Client: The target is a bacterial carrier domain-containing protein, with this sequence: MASLKDTILEYVKNEYLEEGSDEEITYDTALISGGIVDSFSMISLKVFLETKFNIDIPDAKASPEAFDSVNNIVKLLKEFSVEDGSASGGNAK

The starting minibinder is: SEKERRLRLRRVRRFGEMLLDALIESEKPEKLFKKYKRILEMFYNSDEFSDEAKELIKKYIDRLEEARKEKEAQ

In silico complex, binder last:
Amino acid sequence: MASLKDTILEYVKNEYLEEGSDEEITYDTALISGGIVDSFSMISLKVFLETKFNIDIPDAKASPEAFDSVNNIVKLLKEFSVEDGSASGGNAK
Amino acid sequence: SEKERRLRLRRVRRFGEMLLDALIESEKPEKLFKKYKRILEMFYNSDEFSDEAKELIKKYIDRLEEARKEKEAQ
């Protein structure tokens, strides 16, 4: 079962890296401030997250800072109760 | 450059396909259609896209409308 951050990492790699690119994207790579994801791409990334996880991300929460890394995006998704594996959420007591 | 042009067109195409897939799978396609059309129209009216990219954006607006109508008929 793919983790939340791995699901998002794979999407970002598939959408924003050219095939054959030397660039790597990791969980901490600066996506927005590093120039990998521009304003058009940030809107498309927001739509991806909303459709994949069936949530609605207000524009106020969809800041360049919130989307600047896979780890930051995971942190944002947890604010909407989206958890990796689900099993860890069930054992949070 | 020609490589940058092709890359930008690819990104527009992939975004459009994602919107179409989401609309087709939606249980409430009218609401989603209005949202996606507004986003694509915003891009179409932007000065940041080439004429070629804008034509592709318009094709996706048309395809979203066709998909919406097909779901309405079901």

Consultant: All structures and binding effects here are computational predictions, not experimental measurements.

Client: What happens with the binder swaps R11->L, F15->N and A22->Q?

Consultant: In the first helix, R11 grazes target E15, Y16 and F40, F15 rests against target F40, S44 and V47, and A22 meets target T51. Computed binding goes down sharply, and no reliable complex emerges. Replacing an aromatic ring with a small polar group on a greasy patch is a plausible cause, though the swaps aren't separated.

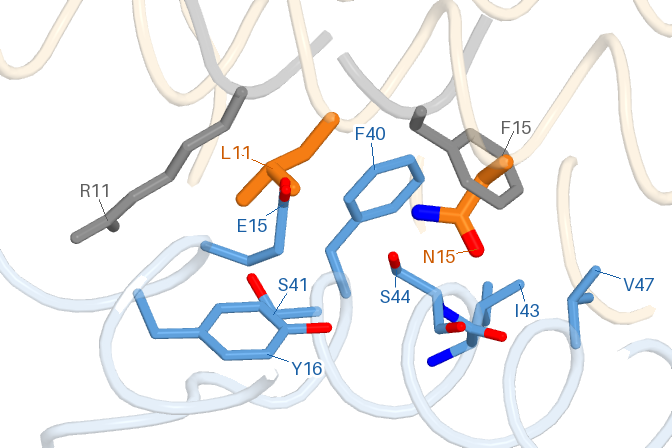
F15->N and R11->L near target E15, Y16, F40, S44 and V47, with old side chains gray, new ones orange and target residues blue. The close-ups each come from a single predicted structure, whose polar contacts are dashed; the text counts only contacts that most of the models share.

Client: How about R14->N, I24->R and E30->L?

Consultant: Only R14 engages the target, hydrogen-bonding to its N14 backbone and leaning on its E15. Predicted affinity is about unchanged, so the parent sequence stays. The new asparagine hydrogen-bonds to target E15, perhaps trading one polar link for another.

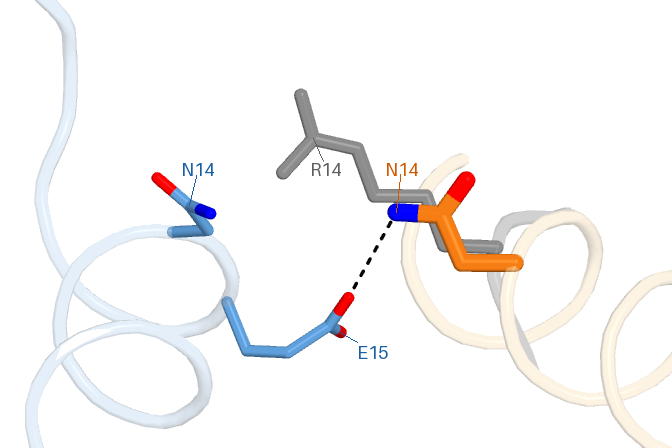
R14->N beside target N14 and E15.

Client: And M18->L, A22->L and F49->Y?

Consultant: Binder M18 lies across target S44, V47 and F48, A22 meets target T51, and the loop residue F49 touches target F40. This mutant underperforms in silico. Positions 22 and 49 keep their partners and binder R11 gains backbone hydrogen bonds, but L18 only skims target V47 and F48. Branched leucine may lack methionine's flexible reach.

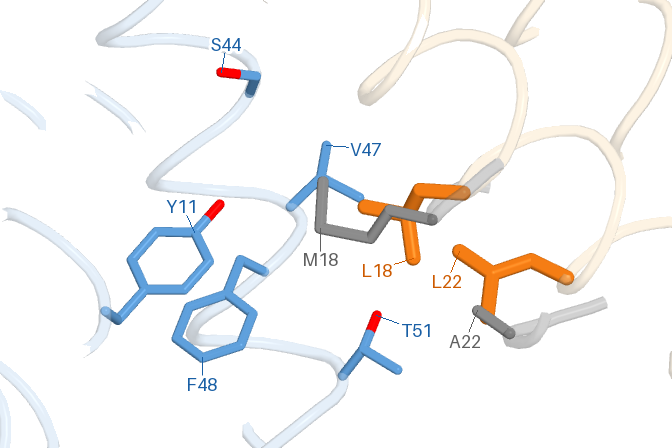
M18->L and A22->L facing target S44, V47, F48 and T51.

Client: What do R10->K and A22->H do?

Consultant: Binder R10 brushes target E15, L17 and E18, while A22 sits by target T51. Computed binding holds roughly level, and neither swap is kept. H22 still meets T51, suggesting room for a larger residue. K10 has no lasting contact, and binder R14 and Y36 lose some packing, apparently at little cost.

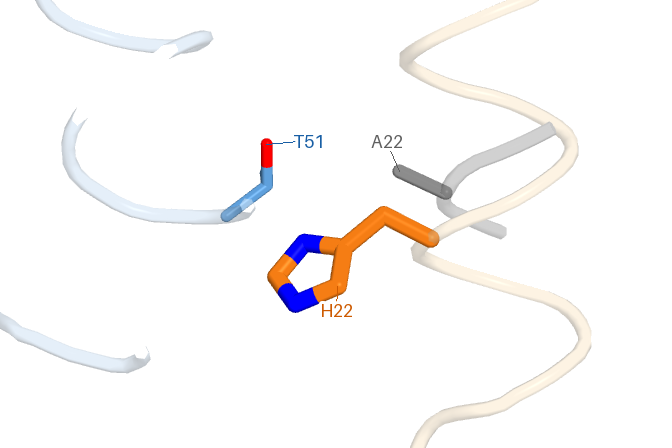
A22->H next to target T51.

Client: What about Y36->M with F49->V?

Consultant: Y36, in the second helix, covers target V47, and F49 lies against target F40. The mutant is expected to be a much weaker binder. It has no dependable docked position, possibly because two broad rings that cover hydrophobic surface disappear together.

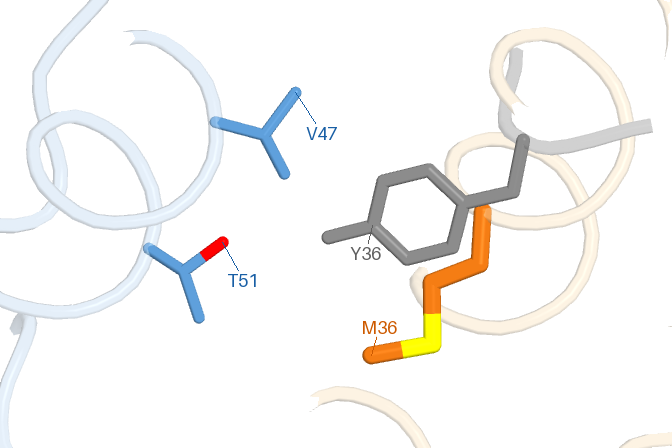
Y36->M near target V47 and T51.

Client: How does the pair R11->Q and D21->S fare?

Consultant: R11 lightly touches target E15, Y16 and F40, whereas D21 has no regular partner. The modelled interface improves, and this becomes the parent sequence. Q11 hydrogen-bonds to the target's E15 backbone and nestles against its F40, which binder R8 now touches too. A shorter, neutral side chain may fit better here, although S21 could contribute without touching the target.

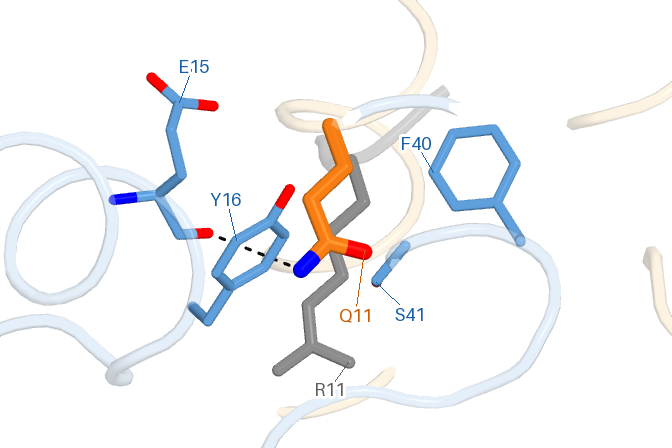
R11->Q among target E15, Y16, F40 and S41.

Client: What follows from E4->D, V12->I and K35->I?

Consultant: Binder E4 is near the like-charged target E18, V12 touches target F40, and K35 forms a salt bridge with target E50 despite the target's K46 nearby. These swaps are expected to reduce affinity. I12 retains F40, but binder Q11 loses it, and D4 and I35 engage nothing. The missing salt bridge is a likely contributor.

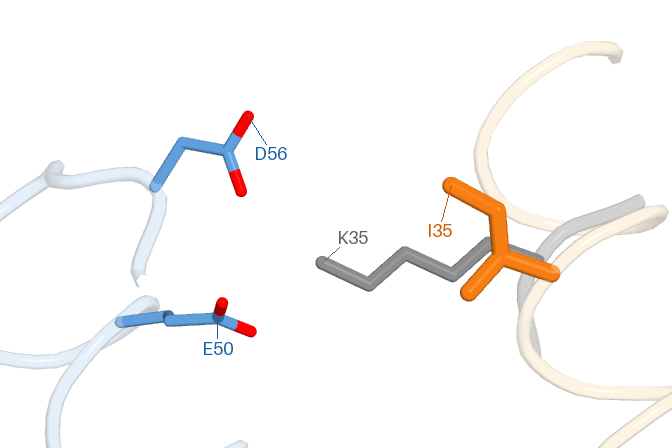
K35->I opposite target E50 and D56.

Client: Suppose the binder takes F43->E and E48->R?

Consultant: F43, in the second helix, contacts target F40 and I43, and E48, in the loop, hydrogen-bonds to target S39. Computed binding goes down. E43 reaches only F40, and R48 hardly meets S39. A carboxylate probably suits this nonpolar patch poorly, and the lost hydrogen bond may add to the cost.

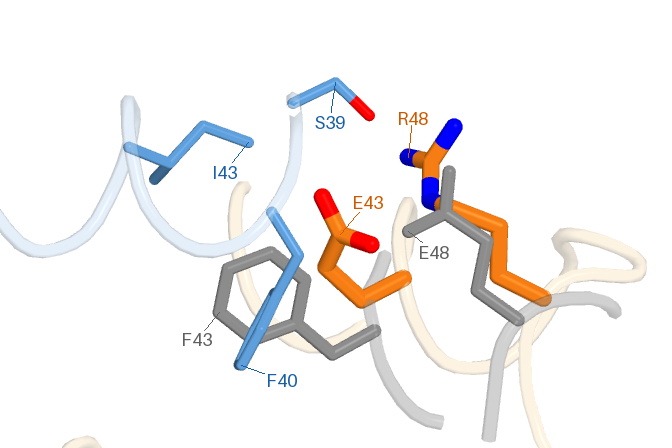
F43->E and E48->R around target S39, F40 and I43.

Client: And R14->Y together with M18->W?

Consultant: In the parent sequence, R14 pairs with the charge of target E15, and M18 rests on target V47 and F48. The mutant underperforms badly in silico, with no trustworthy bound arrangement. Two bulky rings may crowd this face of the helix, and tyrosine cannot form the salt bridge.

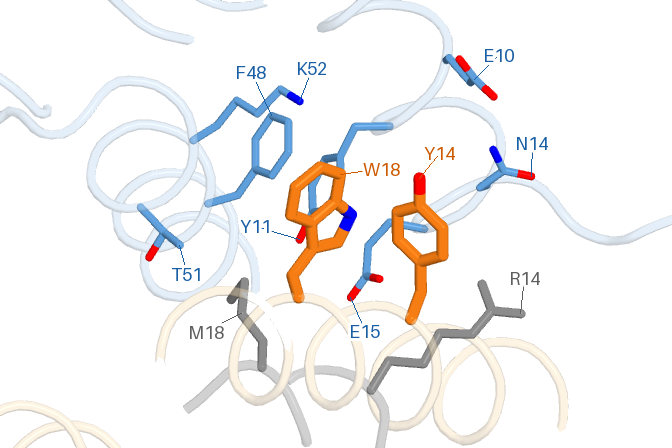
R14->Y and M18->W near target Y11, N14, E15, F48 and T51.

Client: What is the effect of R8->A and V12->S?

Consultant: Both binder residues touch target F40, and R8 also makes a salt bridge with target D38. The modelled interface deteriorates severely. Neither replacement holds a contact, binder Q11 leaves F40, and binder E48 loses its bond to target S39. The small side chains seem to strip away both charge pairing and cover for F40.

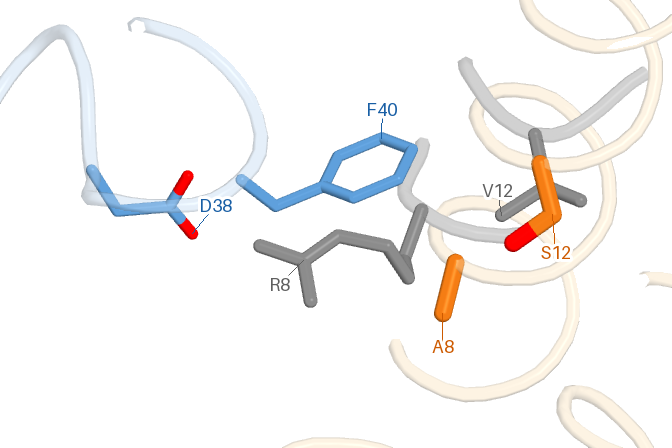
R8->A and V12->S by target D38 and F40.

Client: How do E4->R, A22->Y and F49->W turn out?

Consultant: Binder E4 lies close to target E18, A22 just reaches target T51, and F49 touches target F40. The result is expected to be a weaker binder. R4 only grazes E18, Y22 spans target V47 and T51, and W49 keeps F40. Binder Q11 gains a hydrogen bond to target S41, but R8 loses F40 and Y36 loses V47, so the larger rings may displace existing contacts.

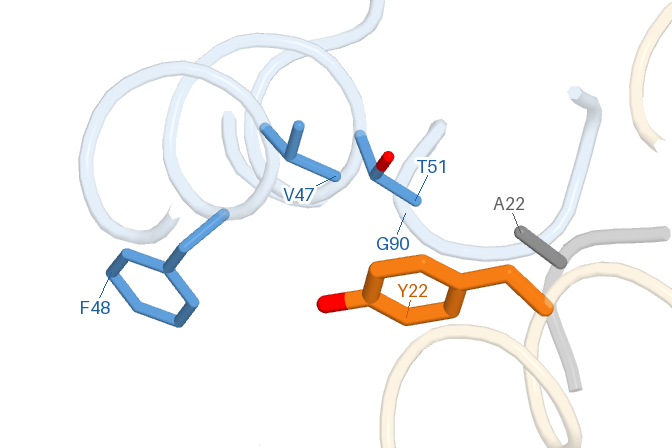
A22->Y alongside target V47, F48 and T51.

Client: What about K3->I, E4->K and Y36->D?

Consultant: Binder K3 leans on target E18, E4 sits near that same acid, and Y36 covers target V47. Computed binding goes down steeply. I3 keeps E18, but K4 and D36 find no partner, binder F15 loses target F40, and binder E48 loses target S39. Putting a short, charged residue in the tyrosine's place is a likely culprit.

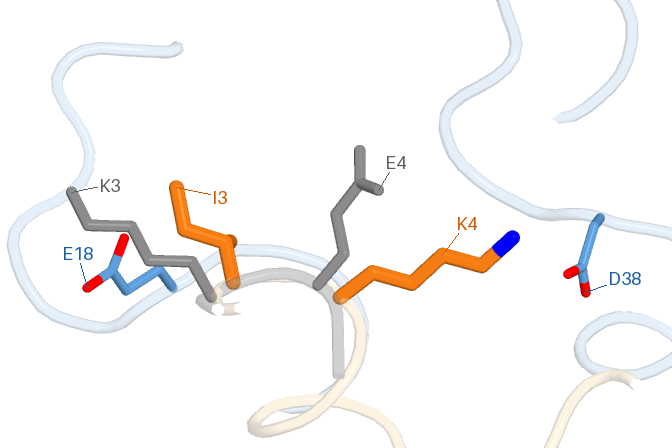
K3->I and E4->K, with target E18 and D38.

Client: Where do L7->F and I39->R lead?

Consultant: Binder L7 skims the target from E15 to E18, and I39, in the second helix, skims target I43 and V47. The mutant performs about equally in silico and isn't adopted. F7 settles against target Y16, L17 and E18, while R39 pairs with target D59 but approaches the positive K46. Binder L19 gains target V47 and Q11 loses target F40, so gains and losses may cancel.

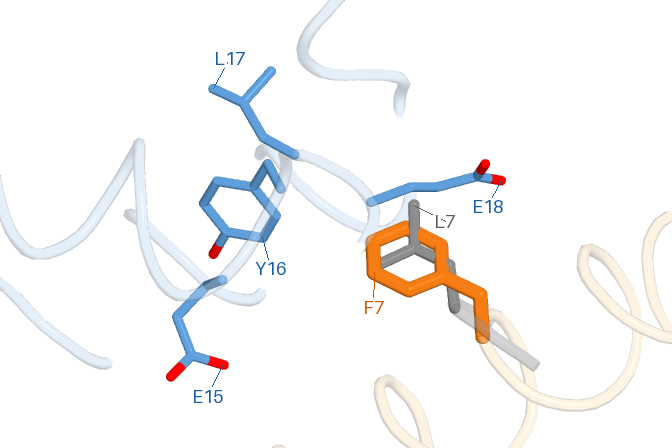
L7->F along target E15, Y16, L17 and E18.

Client: And K3->G, Q11->M and K69->A?

Consultant: K3 touches target E18, Q11 engages the target's E15 backbone and F40, and K69, in the third helix, has no partner. The combination is expected to enhance affinity and becomes the parent sequence. M11 fits against target Y16 and S41, binder L7 closes on target Y16 and L17, and binder I39 meets target I43. G3 scarcely reaches E18, and binder R8 loses target F40. Better nonpolar packing may explain the gain, though no swap is isolated.

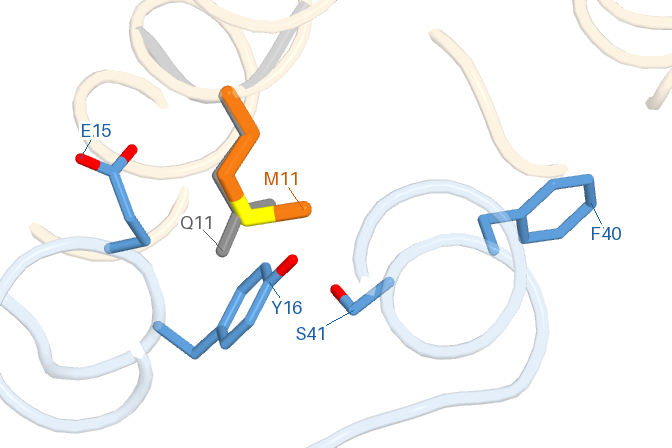
Q11->M amid target E15, Y16, F40 and S41.

Client: What comes of I24->K, K31->E and E72->L?

Consultant: These lie one in each binder helix, and none has a persistent target contact. The mutant outperforms the parent sequence in silico and replaces it. The new residues have no persistent contacts either, so the interface doesn't explain the gain.

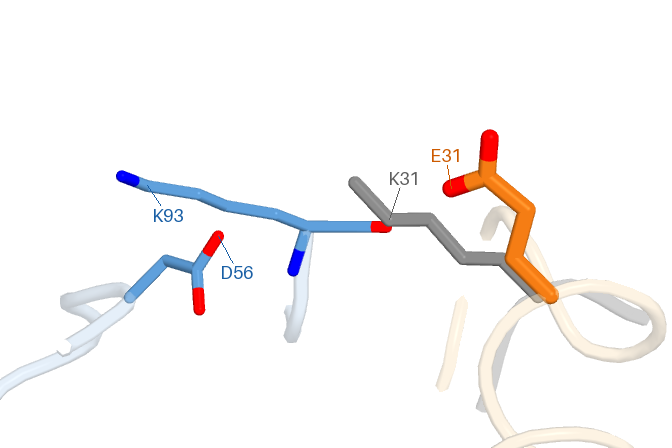
K31->E, with target D56 and K93.

Client: How about A22->P and Y36->L?

Consultant: Binder A22 is in slight contact with target T51, and Y36 lies on target V47. These swaps are expected to reduce affinity greatly, and no credible complex forms. Proline probably disrupts the first helix, and leucine may not replace the tyrosine ring.

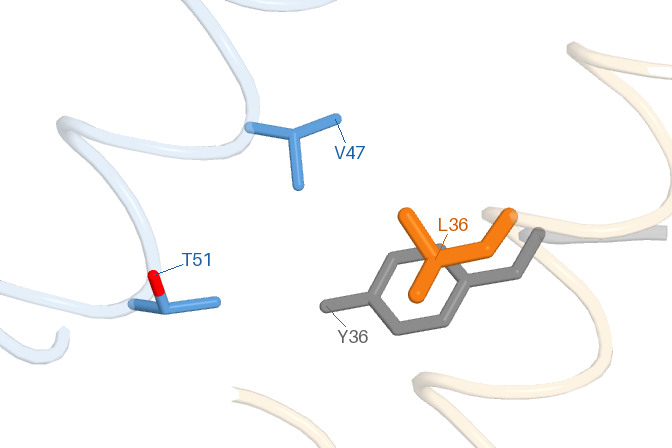
Y36->L beside target V47 and T51.

Client: Which design is best overall?

Consultant: The one carrying K3->G, R11->M, D21->S, I24->K, K31->E, K69->A and E72->L. It is expected to be a far stronger binder than the start, with a confidently modelled interface: SEGERRLRLRMVRRFGEMLLSALKESEKPEELFKKYKRILEMFYNSDEFSDEAKELIKKYIDRLEEARAEKLAQ

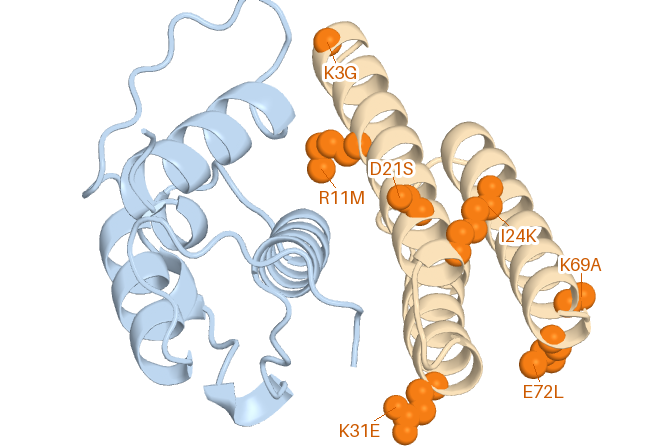
The final complex, with the target pale blue, the binder pale orange and side chains that differ from the start as orange spheres.

Client: So what does this target want from a binder?

Consultant: The predictions favor hydrophobic cover for the target's F40, I43, V47 and F48, supplied by the binder's aromatic F15, Y36, F43 and F49, flexible M18 and aliphatic I39. Binder L7 and M11 extend that cover to the target's Y16 loop. Around the edge, they favor positive side chains facing target acids: binder R8 with D38, R14 with E15, and K35 with E50 and D56. Binder R10 adds hydrogen bonds to the target's backbone.

They disfavor polar or charged replacements at binder positions 12, 15, 36 and 43, leucine or tryptophan at 18, and proline at 22. Every mutant lacking Y36 fares far worse. Since the swaps always come in groups, each preference for a single position remains an inference.